The target was muconolactone delta-isomerase from Chitinophagaceae, or possibly a single domain of it, and the binder was a nanobody (VHH).

Target sequence: MKKFQAVIHFTMDDSFMNLIPSHRTYINYLINKKIVDSYAVSMESRTVWITINAESKTEADKYLAKSPLYRYWSYHIEELVVYDGQLFRLPTVQYN

Starting nanobody: EVQLVESGGGLVQAGGSLRLSCVASGIDLGDSLMAWYRQPPGNERDWVATIYLSSIKYADSVKGRFTVSRDNAKNTLYLQMNSLEPEDTATYYCWDFTRGIWGQGTLVTVSS

Folding the sequences together gives this model.
Amino acid sequence: MKKFQAVIHFTMDDSFMNLIPSHRTYINYLINKKIVDSYAVSMESRTVWITINAESKTEADKYLAKSPLYRYWSYHIEELVVYDGQLFRLPTVQYN
Amino acid sequence: EVQLVESGGGLVQAGGSLRLSCVASGIDLGDSLMAWYRQPPGNERDWVATIYLSSIKYADSVKGRFTVSRDNAKNTLYLQMNSLEPEDTATYYCWDFTRGIWGQGTLVTVSS
């Protein structure tokens, strides 16, 4: 299992806005299945960052292609050799 | 746990007004990207408006008639609906972009 970073640029119209909730349902499904580790959106550059667990770039790309917003996207995918952050360092809380 | 609770729906005559509320718990609306959607009977949900900080955008079908506002002290999002038309009949939902969370919805019926 490898990690991939998708860097996605999108355009917007009213049809895009109508599709966002179904897209979020799909992303939540991928997060719950531990296929997606992180999902971030910036309106400054209309960019989405998605970190994907997959066996290959081809598999990661297939996950992205199933999004309802796929036709609005221009993106590339890079394999990550290092991925770390506070979410992977959350302490185990033990109270007596 | 994050919850969104809509209220203020009801029956209103065409040309009338209603104000919908969405009370949030578990998130701070003041720094959240939030939206109003509506679902007309027998149809899919349509985007109505989005708010983030001071930036507000409206669907063309509601521009000039609907106004979004927020009261951060009450953690509440509002939708003021004026000059209501029968095609505005729908269940109205607030929606949180960050977690993809819906409220339960509040029904607005506009009679001719």

Residues are numbered sequentially along each chain, not by an antibody scheme. All structures and binding effects described here were computed, and none was measured.

The site centred on a helical stretch of the target, from Asp14 to Asn28. In the starting model, the binder's framework residues Tyr37, Trp47 and Trp102 between them contacted target Asp14, Met17, Asn18 and Pro21. From CDR3, Trp95 and Phe97 together covered target Met17, Ile20, Pro21 and Arg24, while the loop's backbone formed hydrogen bonds with target Arg24 and Asn28. Each round mutated the best design so far, termed the parent.

## Round 1: Tyr52Asp

Tyr52Asp replaced a CDR2 residue that had no stable contact with the target. Predicted binding was essentially unchanged, and the parent was kept. The aspartate found no partner either, which probably explained the indifference.

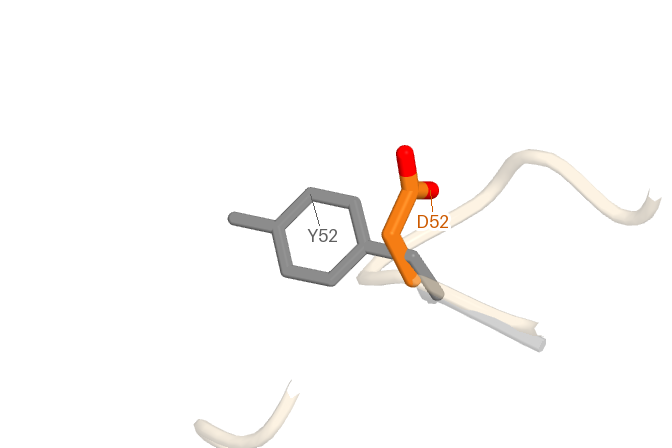
Tyr52Asp, with the old side chain in gray and the new in orange; target residues, blue in other close-ups, are too distant to be drawn. Each close-up shows one of several predicted models, with close polar atoms joined by dashes; only those that persist from model to model count as bonds in the text.

## Round 2: Thr98Tyr

In CDR3, Thr98Tyr altered a residue whose backbone was hydrogen-bonded to target Arg24. The mutation was predicted to leave binding much as it was and was not adopted. Tyrosine preserved the backbone bond, but its ring added no contact.

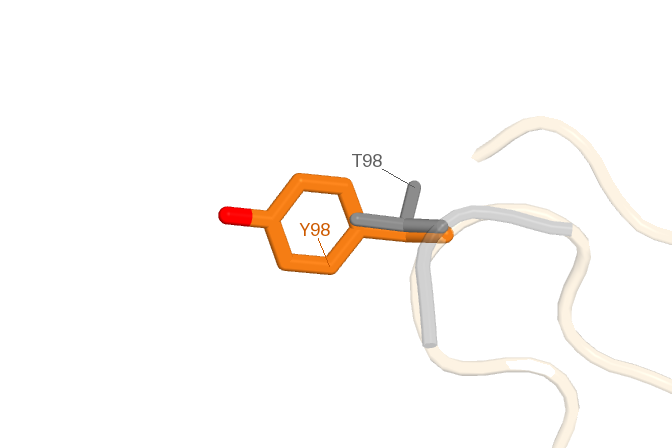
Thr98Tyr, with no target residue near enough to be shown.

## Round 3: Arg99Asp

Arg99Asp reversed the charge of a CDR3 residue that bonded to target Asn28 through its backbone. Predicted binding stayed level, so the parent stood. Aspartate lost the bond and only grazed target Arg24 and Asn28, forming no salt bridge despite its complementary charge.

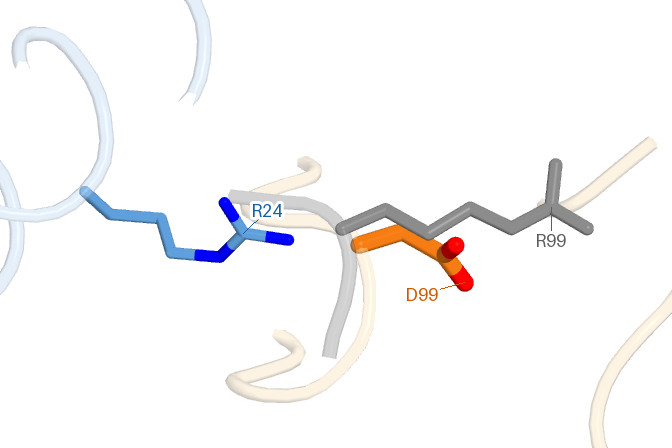
Arg99Asp beside target Arg24.

## Round 4: Arg99Val

Arg99Val put a small hydrophobic residue in place of the same arginine, with its backbone bond to target Asn28. Predicted binding was again unchanged, and arginine was retained. Valine also lost the bond and merely brushed target Arg24 and Asn28, suggesting that neither the bond nor the charge mattered much.

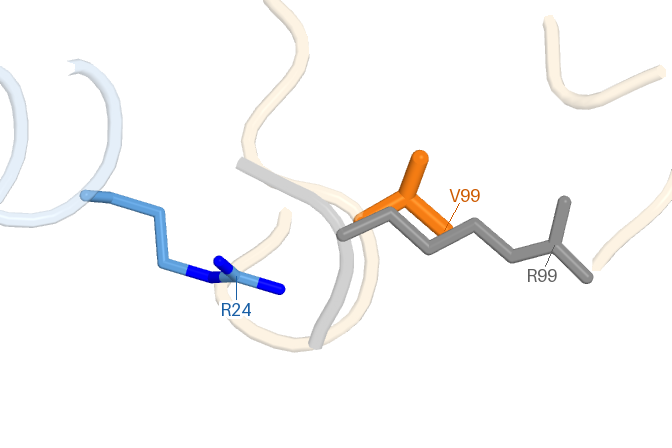
Arg99Val beside target Arg24.

## Round 5: Gly100Ser

Gly100Ser added a side chain where CDR3 made only marginal contact with target Arg24 and Asn28. It was predicted to improve binding and entered the parent. Serine rested against target Arg24, and the backbone of binder Asp60 gained a hydrogen bond to target Asp14. Added packing, perhaps with a less flexible loop, could account for the gain.

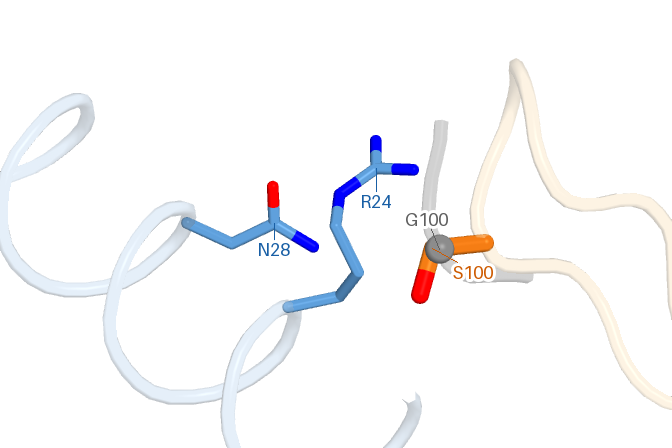
Gly100Ser with target Arg24 and Asn28.

## Round 6: Phe97Glu

Phe97Glu exchanged a CDR3 ring for a carboxylate. In this parent, the ring lay against target Ile20 and the backbone bonded to target Arg24. Predicted binding was reduced, and the mutation was dropped. Glutamate kept the backbone bond but lost the packing, and binder Thr98 lost its own bond to target Arg24. A charged group was presumably a poor partner for the nonpolar isoleucine.

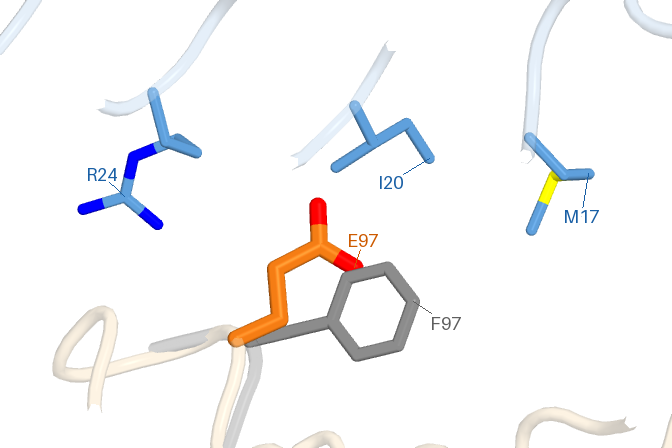
Phe97Glu with target Met17, Ile20 and Arg24.

## Round 7: Ala59Asn + Phe97Trp + Ser100Asn

Ala59Asn + Phe97Trp + Ser100Asn spanned two loops. In CDR2, Ala59 skimmed target Asp14, while in CDR3, Phe97 contacted target Ile20 and Arg24, and Ser100 leaned on that arginine. The set made no appreciable difference to predicted binding and was not kept.

The tryptophan spread over target Ile20, Arg24 and Met43, and both asparagines reproduced the earlier contacts, but binder Thr98 lost its backbone bond. Gains and losses may have cancelled, although the individual effects could not be separated.

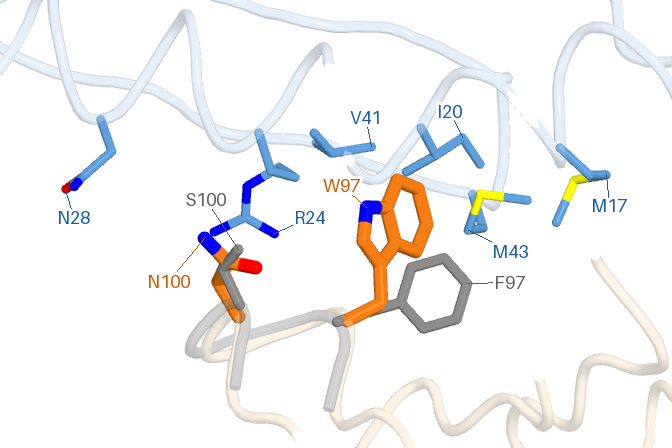
Phe97Trp + Ser100Asn with target Met17, Ile20, Arg24, Asn28, Val41 and Met43.

## Round 8: Ala59His + Thr98Trp + Ser100Gln

Ala59His + Thr98Trp + Ser100Gln enlarged three residues, the first at the fringe of target Asp14 and the others in contact with target Arg24. The combination was predicted to impair binding severely and was discarded.

Histidine pressed against target Asp14, tryptophan kept the backbone bond, and glutamine added a hydrogen bond to target Asn28 while retaining its packing. Binder Asp60 lost its bond to target Asp14, but the contacts did not readily explain so large a decline.

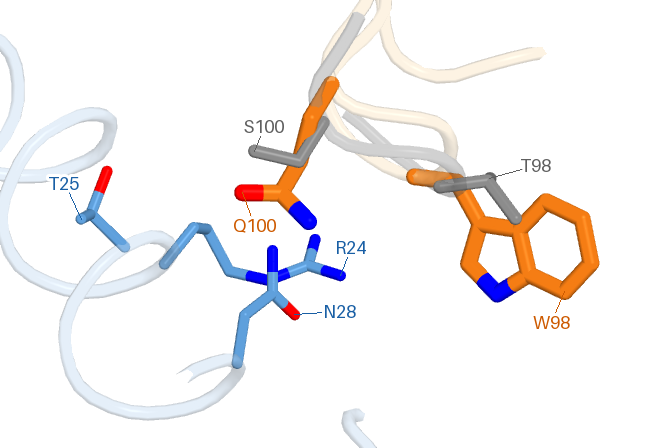
Thr98Trp + Ser100Gln with target Arg24, Thr25 and Asn28.

## Round 9: Thr98Ile + Arg99Val + Ser100Asn

Thr98Ile + Arg99Val + Ser100Asn rewrote three consecutive CDR3 positions. Thr98 and Ser100 contacted target Arg24, whereas Arg99 by now had no stable partner. Predicted binding was improved, and all three mutations were carried forward.

Both contacts with target Arg24 persisted, valine remained unengaged, and asparagine added a hydrogen bond to target Thr25. Binder Tyr52 now met target Met43 and binder Phe97 extended its packing to target Arg24 and Tyr39, although binder Asp60 lost its backbone bond. The loops may have seated more closely, an effect attributable to no single mutation.

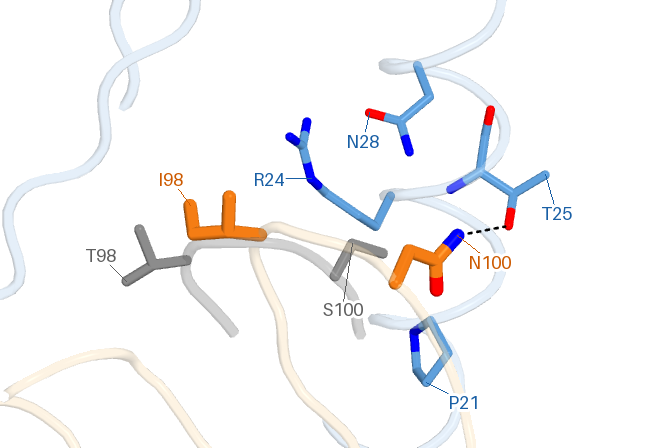
Thr98Ile + Ser100Asn with target Pro21, Arg24, Thr25 and Asn28.

## Round 10: Phe97Leu

Phe97Leu removed the ring that now lay across target Ile20, Arg24 and Tyr39. Predicted binding was sharply reduced, and phenylalanine stayed. Leucine held only the backbone bond to target Arg24. The binder also lost the packing of Tyr52 and the hydrogen bonds of Ile98 and Asn100. Hydrophobicity alone seemed insufficient, and the flat ring may have supported the surrounding contacts.

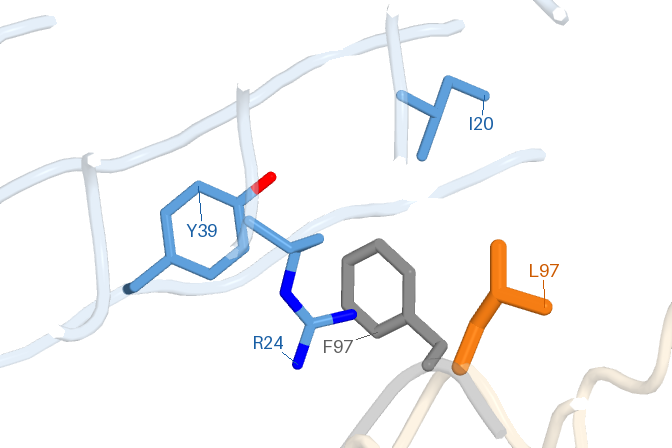
Phe97Leu with target Ile20, Arg24 and Tyr39.

## Round 11: Phe97Trp

Phe97Trp, this time alone, enlarged the ring facing target Ile20, Arg24 and Tyr39. It was predicted to impair binding greatly and was rejected. Tryptophan kept target Ile20 and Arg24 and reached Val41 and Met43, but gave up target Tyr39, while binder Asn100 lost its bond to target Thr25. The larger ring probably disturbed the loop's fit, a cost not apparent among the different neighbours of round 7.

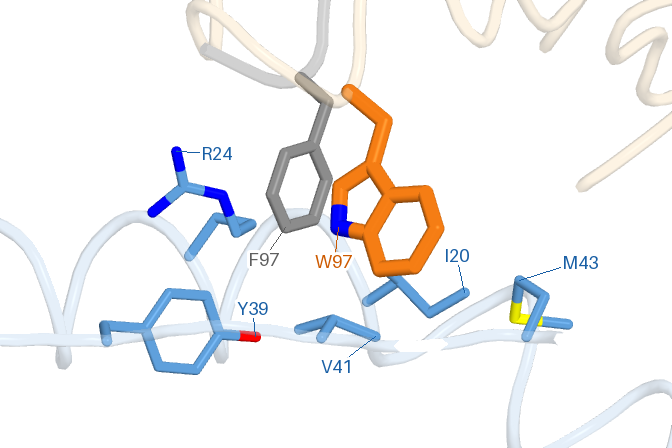
Phe97Trp with target Ile20, Arg24, Tyr39, Val41 and Met43.

## Round 12: Thr50Asp + Tyr52Phe + Phe97Leu

Thr50Asp + Tyr52Phe + Phe97Leu changed a CDR2 threonine that brushed target Met17, the tyrosine on target Met43, and the ring on target Ile20, Arg24 and Tyr39. Predicted binding was greatly reduced, leaving the parent in place. The complex could not be modelled reliably, so no contacts could be assigned. Phe97Leu had been very costly alone and may have sufficed here.

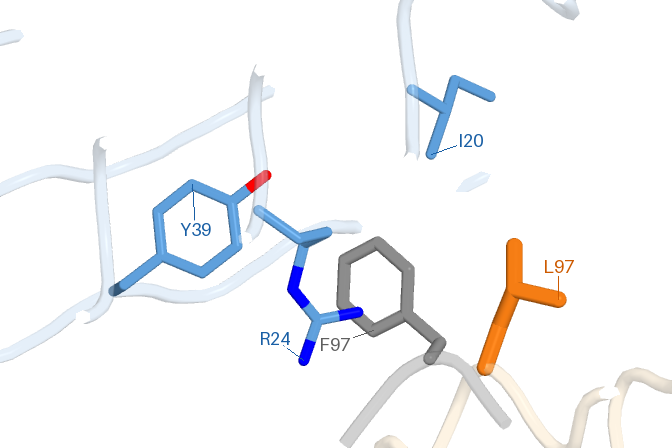
Phe97Leu, one of the three mutations, with target Ile20, Arg24 and Tyr39.

## Round 13: Ile98Val

Ile98Val trimmed one carbon from a residue that bonded to target Arg24 through its backbone. The mutation was predicted to impair binding, and isoleucine was retained. Valine kept that bond, and binder Asp60 even regained its bond to target Asp14, so the contacts left the decline unexplained.

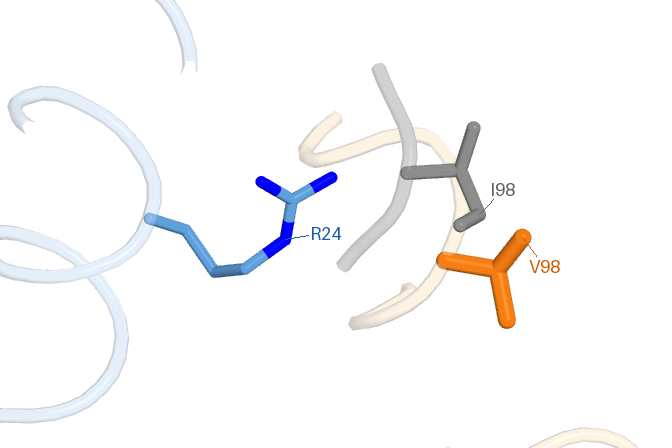
Ile98Val next to target Arg24.

## Round 14: Leu33Trp

Leu33Trp introduced a large aromatic residue at a CDR1 position with no stable target contact. Predicted binding was improved, and this variant became the parent. Tryptophan reached target Met43, and binder Thr50 settled against target Met17. Methionine associates well with aromatic rings, and the indole probably bridged a gap that leucine could not.

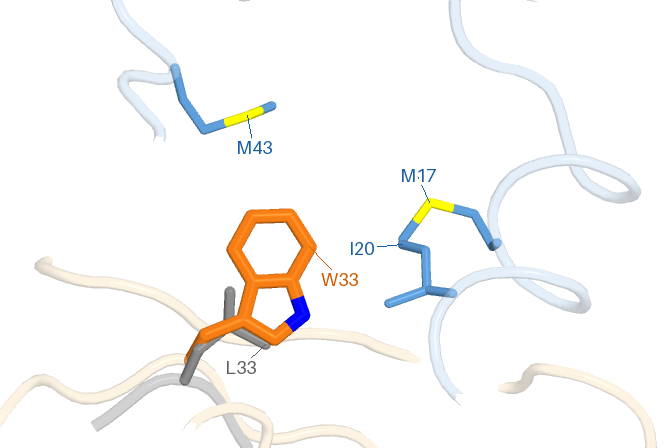
Leu33Trp with target Met17, Ile20 and Met43.

## Round 15: Trp33Ile

Trp33Ile replaced the indole on target Met43 with a shorter, branched side chain. Predicted binding was reduced, so tryptophan remained. Like the original leucine, isoleucine made no lasting contact, and binder Thr50 no longer packed against target Met17. The position appeared to need reach as well as nonpolar character.

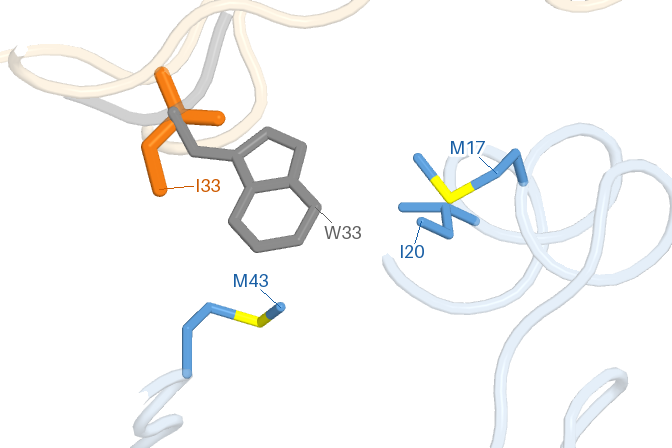
Trp33Ile with target Met17, Ile20 and Met43.

## Round 16: Tyr52Leu

Tyr52Leu made the other binder residue on target Met43 aliphatic. It was predicted to impair binding and was not adopted. Leucine still touched the methionine, so no lost contact explained the result, though a ring may have offered a better-matched surface.

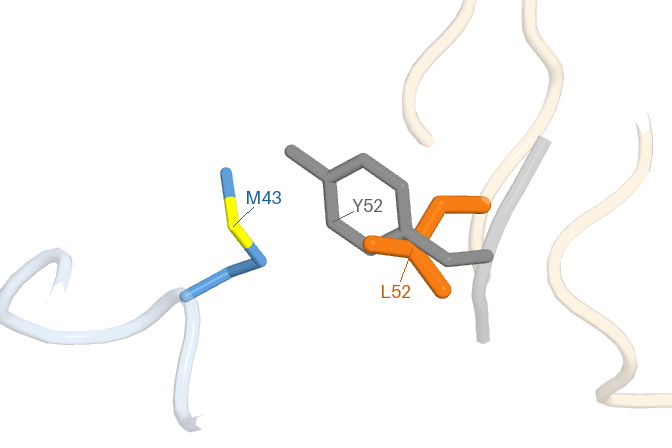
Tyr52Leu beside target Met43.

## Round 17: Lys57Gly + Ala59Ser + Phe97Tyr

Lys57Gly + Ala59Ser + Phe97Tyr altered a CDR2 lysine resting on target Met12, the alanine near target Asp14, and the ring on target Ile20, Arg24 and Tyr39. Together they reduced predicted binding, and none was kept.

Tyrosine preserved the phenylalanine's contacts and added a hydrogen bond to target Tyr39, serine stayed peripheral, and glycine lost target Met12. That loss, a looser CDR2 or the cost of burying a hydroxyl could each have contributed.

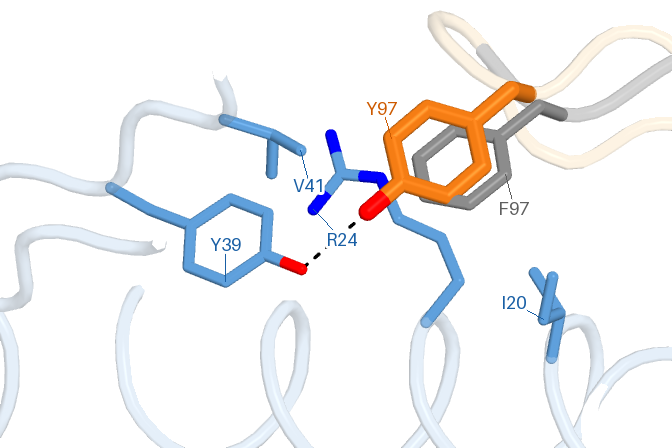
Phe97Tyr with target Ile20, Arg24, Tyr39 and Val41.

## Round 18: Tyr52Ser

Tyr52Ser substituted a small polar residue for the ring on target Met43. Predicted binding was much reduced, and the parent was retained. Serine made no stable contact, and packing was also lost between binder Thr50 and target Met17 and between binder Phe97 and target Tyr39. Dispensable while unengaged in round 1, the tyrosine now seemed to support the wider interface.

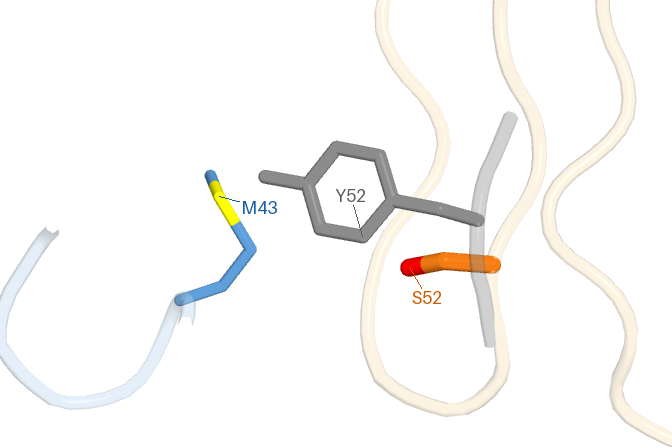
Tyr52Ser beside target Met43.

## The final design and the preferences of the site

The best design overall was that of round 14, which differed from the start by Leu33Trp + Thr98Ile + Arg99Val + Gly100Asn. Its predicted binding was greatly improved over the starting nanobody, and its interface was modelled with confidence.

Final nanobody: EVQLVESGGGLVQAGGSLRLSCVASGIDLGDSWMAWYRQPPGNERDWVATIYLSSIKYADSVKGRFTVSRDNAKNTLYLQMNSLEPEDTATYYCWDFIVNIWGQGTLVTVSS

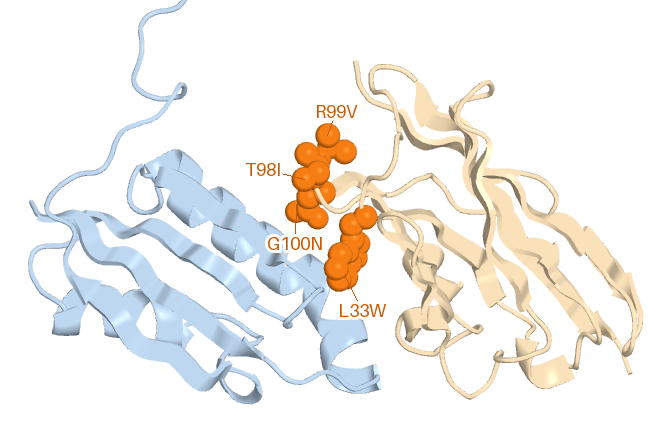
The final complex, with the target in pale blue, the binder in pale orange and the side chains that differ from the start as orange spheres.

The predictions favored a largely aromatic binding surface. Binder Tyr37, Trp47, Trp95 and Trp102 covered the helical stretch in both the starting and final models, although none was tested by mutation. At binder position 97, phenylalanine best suited target Ile20, Arg24 and Tyr39; tyrosine was tried only in combination and remained unresolved. Around target Met43, the preferred binder residues were tryptophan at 33 and tyrosine at 52, with binder Thr50 and Lys57 covering target Met17 and Met12.

Near target Arg24, the favored CDR3 kept backbone hydrogen bonds from positions 97 and 98 and carried isoleucine rather than valine at 98. A modest polar residue suited position 100: serine improved on glycine, and asparagine, adopted with two other mutations, reached target Thr25. Position 99 tolerated both replacements tried.

The changes to avoid, by these predictions, were charged, aliphatic or larger residues at binder position 97, smaller side chains at 33 or 52 once these engaged the target, and simultaneous added bulk at 59, 98 and 100. Extra contacts did not by themselves improve predicted binding, and the site appeared to favor side chains that reached the target while leaving the aromatic packing around them intact.